Q: The target is the endoribonuclease YbeY, with this sequence: MSVGLHWQTEAEELVPGDARAAVEAALRHGGRWPAAVDVVFVDDETIGELHGRFLDDPTPTDVLSFDLGDGDGPQAEVYVSVECARRVAAQRGAAVARELALYIVHGVLHLCGFDDREDAQRLEMRAAEAQVLAALGYGRDDDPQDVTSPSREKK

The starting minibinder is: QFLTAETKKEIREMTAEELLEEIERVAREFEEKYPNNPEAQRRFRRRYKKFMEEAEKAENEEDKLRALQIVLMILLIFVSIVAEEEAQQ

Predicted complex (target, then binder):
């Protein structure tokens, strides 16, 4: 298992070791063993352009996952908007590090077969996210809204 | 970096034909730049194949244009990833 971290924009709030731990914890929870996961930290403009087919949605995209596996060669890229994490964390009074870790976990859980297109799937995803974040040592923020309320879209 | 604000603006303004030409140019230049890194070549080809296949599924010209923009952006980001990895050796 390997985790690559790539900064197309700065993400100093989440140290590299914690970003790697988020990937690994999500993979352990989801029970999938990809050979390589690359996490790419980007701005809102870049992730919005990558999400392009759904741009009539006015909400900013927070995380985008691509499964690049070819059967027996698991590989994935997870794109995370740092600007979205900062904005949402500020709105909720939460730590930016926690929000960034959440986006990484969400993206990796998609690669593990979790989904959020239907209500029942979304509940399972949110429960898995909460469990993984707790295992990483992140508490819920003081905002009464849960950690899974951000405007995330799956592709 | 390889996907600057100016580059993103240029991509938004390209025609589908211009995007295809630029995608091919990026692929040629990547292959020529890293002849001794077969793993990087394999990783590049995997992204090229996956996202070009998505572009081929487009049902109309607008969707095809956006899919080709995504191909070019993904490949440029990957070029920057490999450049980073090579600099760390």
């Amino acid at each position: 298992m390997s985790v690559g971290l790539h900064w197309q924009t700065e993400a100093e709030e989440l140290v590299p070791g914690d970003a790697r731990a988020a990937v690994e914890a999500a993979l352990r929870h989801g029970g999938r063993w990809p050979a390589a996961v690359d996490v790419v930290f980007v701005d809102d403009e870049t992730i919005g352009e990558l999400h392009g087919r759904f741009l009539d949605d006015p909400t900013p995209t927070d995380v985008l996952s691509f499964d690049l596996g070819d059967g027996d060669g698991p590989q994935a890229e997870v794109y995370v908007s740092v600007e979205c994490a900062r904005r949402v964390a500020a709105q909720r009074g939460a730590a930016v590090a926690r929000e960034l870790a959440l986006y990484i976990v969400h993206g990796v859980l998609h690669l593990c077969g979790f989904d959020d297109r239907e209500d029942a799937q979304r509940l399972e995803m949110r429960a898995a996210e909460a469990q993984v974040l707790a295992a990483l040592g992140y508490g819920r923020d003081d905002d009464p809204q849960d950690v899974t309320s951000p405007s995330r879209e799956k592709k | 970096q390889f996907l600057t604000a100016e580059t993103k603006k240029e991509i938004r303004e390209m025609t589908a034909e211009e995007l295809l030409e630029e995608i091919e140019r990026v692929a040629r230049e990547f292959e020529e730049k890293y002849p001794n890194n077969p793993e990087a070549q394999r990783r590049f080809r995997r992204r090229y194949k996956k996202f070009m296949e998505e572009a081929e599924k487009a049902e109309n010209e607008e969707d095809k244009l956006r899919a080709l923009q995504i191909v070019l952006m993904i490949l440029l980001i990957f070029v920057s990833i490999v450049a980073e990895e090579e600099a760390q050796q």

A: All structures and effects on binding here are predicted by a model, with none measured in an assay.

Q: For the first trial, rate R47E+E85D as positive, negative or null for affinity.

A: Strongly negative, the model predicts. Arg47, in the binder's third helix, forms salt bridges with the target's strand residues Asp38 and Glu77 and lies against Leu68. Glutamate would face those acids with their own charge, while binder position 85, already near Asp38, stays acidic. Repulsion is a plausible cause, but no reliable complex emerges to show it.

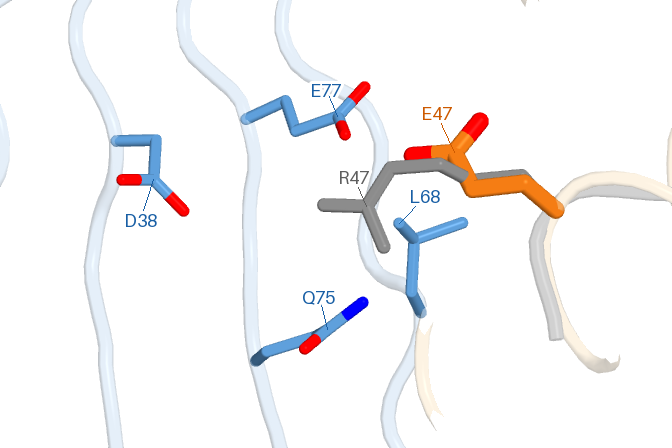
R47E beside target Asp38, Leu68, Gln75 and Glu77, with the old side chain gray, the new one orange and the target's residues blue. Each close-up shows one of several predicted models, with close polar atoms joined by dashes; the discussion ignores those that don't recur across predictions.

Q: What's the verdict on R46V+A67I+I81F?

A: Unfavourable, with much weaker predicted binding. The binder's Arg46 lies along a target loop, touching Leu68 and Asp70 and hydrogen-bonding to the backbone of Leu68 and Gly69. Valine is short, has no side-chain donor, and only grazes the target. In the binder's fourth helix, Ile67 gains target Arg53 and Phe81 adds Val40 to its His6 contact, but these gains apparently fail to compensate.

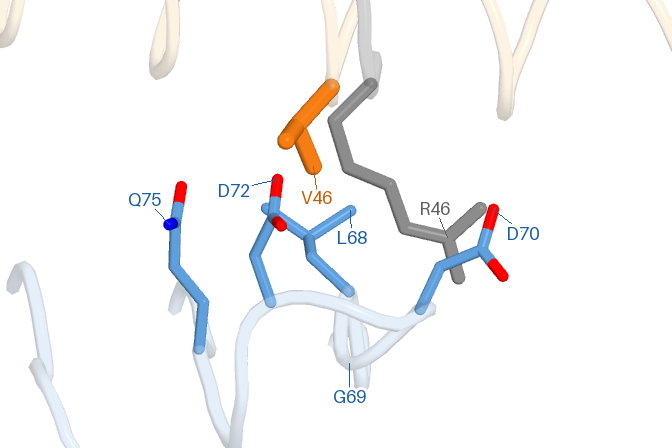
R46V with target Leu68, Gly69, Asp70, Asp72 and Gln75.

Q: Is complex formation favoured or disfavoured by R12Y+R47D?

A: Heavily disfavoured, in the prediction. Arg12, in the binder's first helix, pairs with Glu45 and Glu49 on a target helix; neutral tyrosine merely brushes Glu49. The binder's Asp47 puts negative charge beside target Glu77. The binder shifts and loses hydrogen bonds elsewhere, probably because two acidic patches have lost a positive partner.

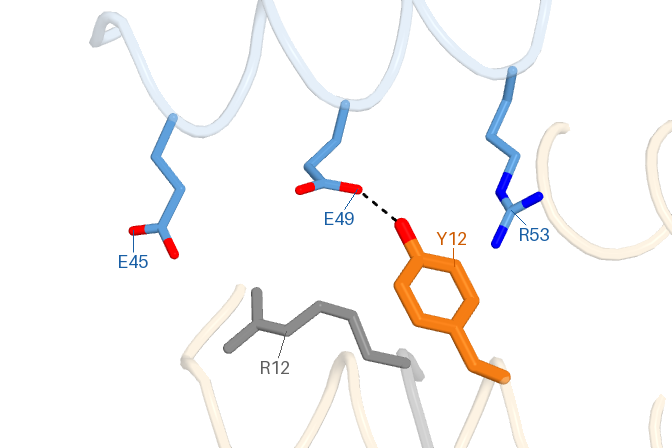
R12Y with target Glu45, Glu49 and Arg53.

Q: How would you rate K8R+Q69K+M73I for affinity?

A: Positive, according to the model, and this becomes the parent. The binder's Lys8 pairs with target Asp43 and Glu45; arginine, with its broad charged tip, bridges Glu45 and Glu49 instead and keeps the hydrogen bond to Thr46. In the fourth helix, Lys69 reaches target Phe54, where glutamine had no lasting contact. Ile73 keeps methionine's contacts with Glu49 and Leu50 and also meets Phe54. Covering that aromatic ring may help, though no substitution can be credited alone.

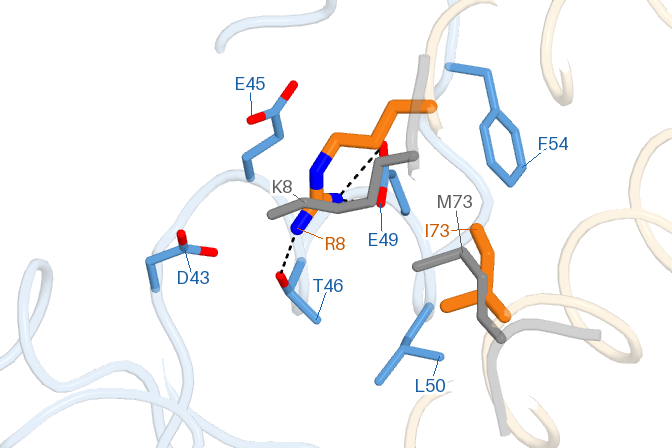
K8R and M73I with target Asp43, Glu45, Thr46, Glu49, Leu50 and Phe54.

Q: What's the verdict on R46H+F51S+I74Y?

A: Unfavourable, with a large predicted loss. The binder's His46 lets go of the target loop, and small, polar Ser51 gives up phenylalanine's contact with target Phe66. Binder Ile74 sits against target Leu50 and Tyr79, whereas the bulkier tyrosine meets Gln8, Val42 and Thr46 in a different binding arrangement. The original hydrophobic fit seems to be lost.

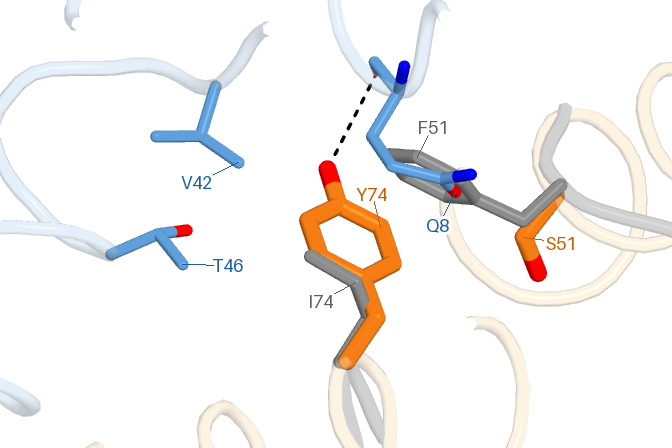
I74Y and F51S with target Gln8, Val42 and Thr46, the old binder overlaid on the new pose.

Q: Is the complex favoured or disfavoured by L3D+I74V+E85D?

A: Strongly disfavoured, the model says. The binder's Val74, a carbon shorter than isoleucine, only skims target Leu50 and Tyr79. Binder position 3, in a loop, has no stable contact before or after, and position 85 just brushes target His6 either way. The binder shifts, and its Arg66 and Lys69 leave target Phe54. These small local changes don't explain so large a drop.

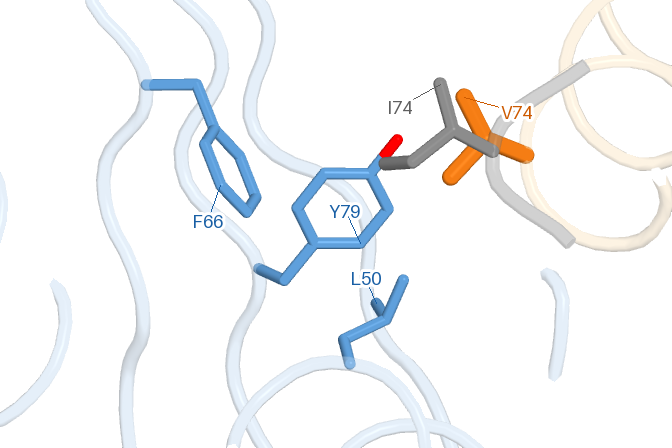
I74V with target Leu50, Phe66 and Tyr79.

Q: Rate F2Y+I70L+E85Q for affinity.

A: Very negative, most likely, as the model finds no dependable complex. The binder's Ile70 rests against target Leu50 and Phe54, and leucine, branching farther from the backbone, might fit differently. Binder Phe2 and Glu85 have little or no target contact, so the cause remains unclear.

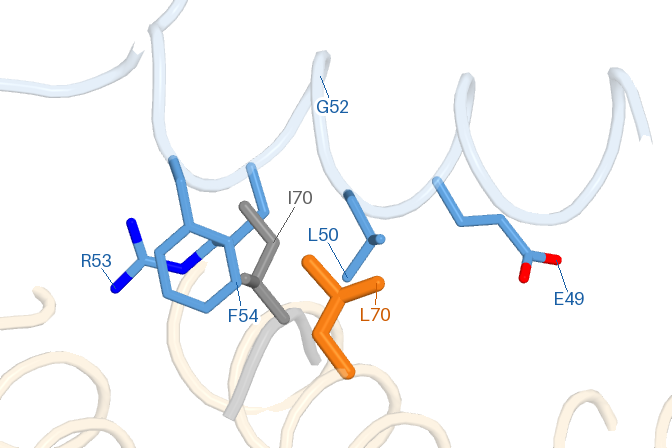
I70L with target Glu49, Leu50, Gly52, Arg53 and Phe54.

Q: What's the verdict on R66L+I77P+F78N?

A: Unfavourable: binding is expected to be far weaker. The binder's Arg66 hydrogen-bonds to the target's Gly52 backbone and touches Phe54; leucine does neither. Binder Ile77 lies against target Gln8 and Tyr79, while proline meets His6 instead and may distort the fourth helix. Asn78, replacing a phenylalanine that hardly reaches the target, makes a backbone hydrogen bond with target Trp7, but the binder has moved and its third helix loses contacts.

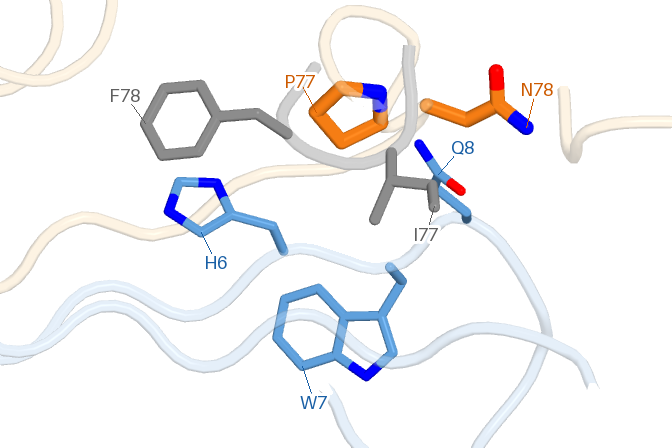
I77P and F78N with target His6, Trp7 and Gln8, the old binder overlaid on the new pose.

Q: Does R42K+R46K+I74S favour or disfavour the complex?

A: It disfavours it markedly, in the prediction. The binder's Lys42 and Lys46 make new salt bridges with target Asp72 and Asp70 respectively, but position 46 loses its hold on Leu68. Binder Ser74 leaves target Tyr79 and scarcely reaches Leu50, which binder Ile70 also releases. Exposed salt bridges probably cannot repay the lost hydrophobic contact.

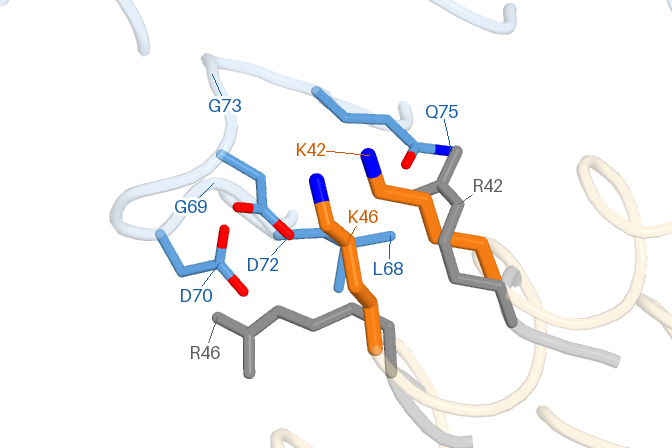
R46K and R42K with target Leu68, Gly69, Asp70, Asp72, Gly73 and Gln75.

Q: Is R46E+F51I positive, negative or null for affinity?

A: Sharply negative, most likely; no credible complex is predicted. Glutamate at binder position 46 would face target Asp70 with like charge and cannot donate arginine's hydrogen bond. Isoleucine at 51 stays hydrophobic but lacks the ring that meets target Phe66. Either could contribute.

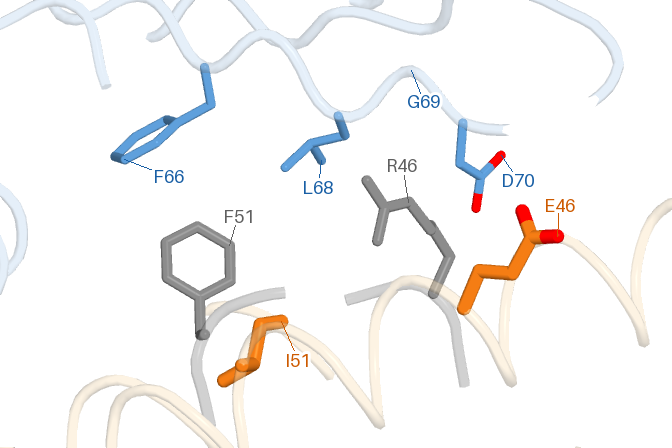
R46E and F51I with target Phe66, Leu68, Gly69 and Asp70.

Q: What's the verdict on R47I+S80K?

A: Unfavourable, with much weaker modelled binding and no trustworthy placement. The binder's Ile47 cannot pair with target Asp38 and Glu77, so missing positive charge may matter even without repulsion. However, long Lys80 also replaces a serine that hydrogen-bonds to target Gln8, and the effects can't be separated.

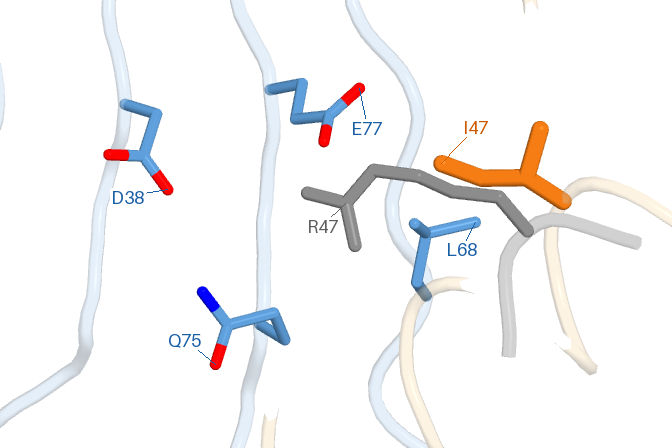
R47I with target Asp38, Leu68, Gln75 and Glu77.

Q: Is the complex favoured or disfavoured by R12T+R46K+F78K?

A: Greatly disfavoured, with the model unable to settle on a complex. The binder's Thr12 lacks arginine's charge and reach toward target Glu45, Glu49 and Phe54. Lys46 keeps the charge but not the flat, hydrogen-bonding tip. Binder Phe78 hardly touches the target, though lysine there might disturb the binder's own packing.

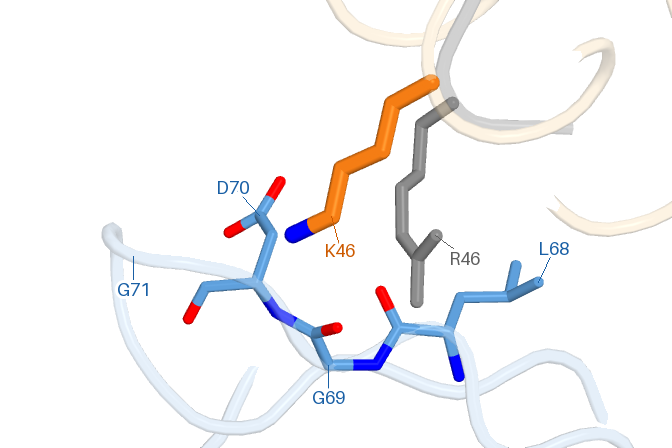
R46K with target Leu68, Gly69, Asp70 and Gly71, the variant overlaid on the parent's pose.

Q: Rate R8S+I81F for affinity.

A: Strongly negative, by prediction, with no convincing bound structure. Serine at binder position 8 cannot make arginine's salt bridges with target Glu45 and Glu49. Phenylalanine at 81 adds bulk where isoleucine already meets target His6 and Val40. That ring found room in the earlier R46V+A67I+I81F trial, although that design also fared badly, so simple crowding is an uncertain explanation.

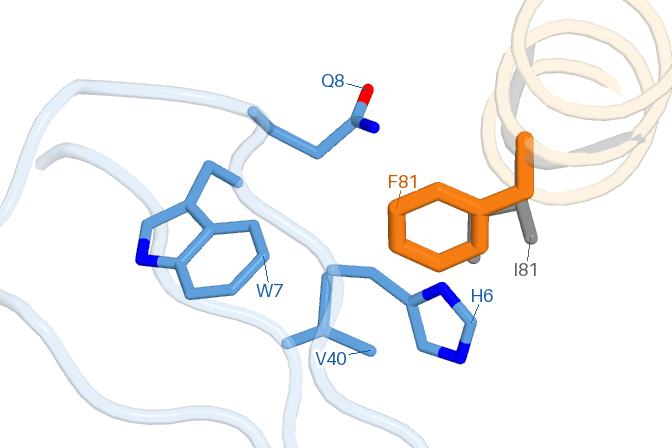
I81F with target His6, Trp7, Gln8 and Val40, the variant overlaid on the parent's pose.

Q: What's the verdict on I74V+E84K?

A: Favourable: predicted binding improves, and this becomes the parent. The binder's Glu84 only grazes target Trp7 and Gln8, whereas lysine donates a hydrogen bond to the backbone of Trp7, at a strand. Binder Lys49 also gains a salt bridge with target Asp70. Val74 again loosens the contact with target Leu50 and Tyr79, so Lys84 is the likelier source of the gain. Valine is evidently tolerable here, which suggests that L3D or E85D contributed to the earlier drop.

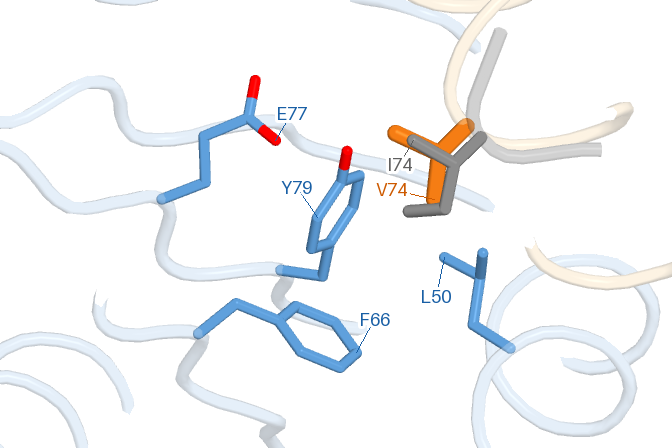
I74V with target Leu50, Phe66, Glu77 and Tyr79.

Q: Is complex formation favoured or disfavoured by L3V+K84Q+E85F?

A: Strongly disfavoured, the model predicts, and no reliable complex is found. Glutamine at binder position 84 is shorter than lysine and uncharged, which may cost the hydrogen bond to target Trp7. Binder Leu3 and Glu85 only brush target Thr46 and His6 respectively, so contacts say little about their replacements.

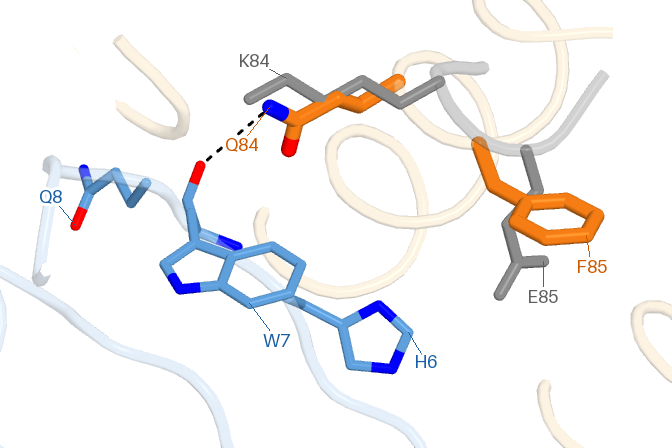
K84Q and E85F with target His6, Trp7 and Gln8.

Q: Which design is best overall?

A: The one carrying K8R+Q69K+M73I+I74V+E84K, which has a confidently modelled interface and is predicted to bind far better than the start: QFLTAETRKEIREMTAEELLEEIERVAREFEEKYPNNPEAQRRFRRRYKKFMEEAEKAENEEDKLRALKIVLIVLLIFVSIVAKEEAQQ

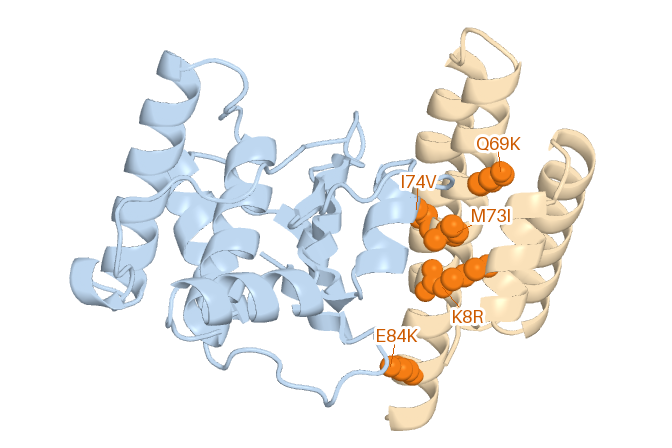
The whole final complex, with the target pale blue, the binder pale orange and side chains that differ from the start as orange spheres.

Q: What does this target want from a binder?

A: The predictions favour positive charge facing its acidic patches. The binder's Arg8 serves target Glu45 and Glu49, Arg43 and Arg47 serve Asp38, with Arg47 also reaching Glu77, and Arg46 and Lys49 serve the Asp70 loop.

They also favour hydrophobic cover: binder Phe51 against target Phe66 and Leu68, Ile70 and Ile73 against Leu50 and Phe54, Ile77 against Tyr79, and Ile81 against His6 and Val40. The long side chains of binder Arg66 and Lys69 add to the cover on Phe54. Binder Lys50, Ser80 and Lys84 supply hydrogen bonds to target Gly69, Gln8 and Trp7 respectively.

The predictions argue against acids at binder positions 46 and 47, replacing the arginines at 8, 12, 46 or 47, serine or tyrosine at 74, and proline within the fourth helix. Every design that changes Glu85 also fares poorly, for reasons its contacts don't reveal. Since substitutions always come in groups, each of these preferences is an inference.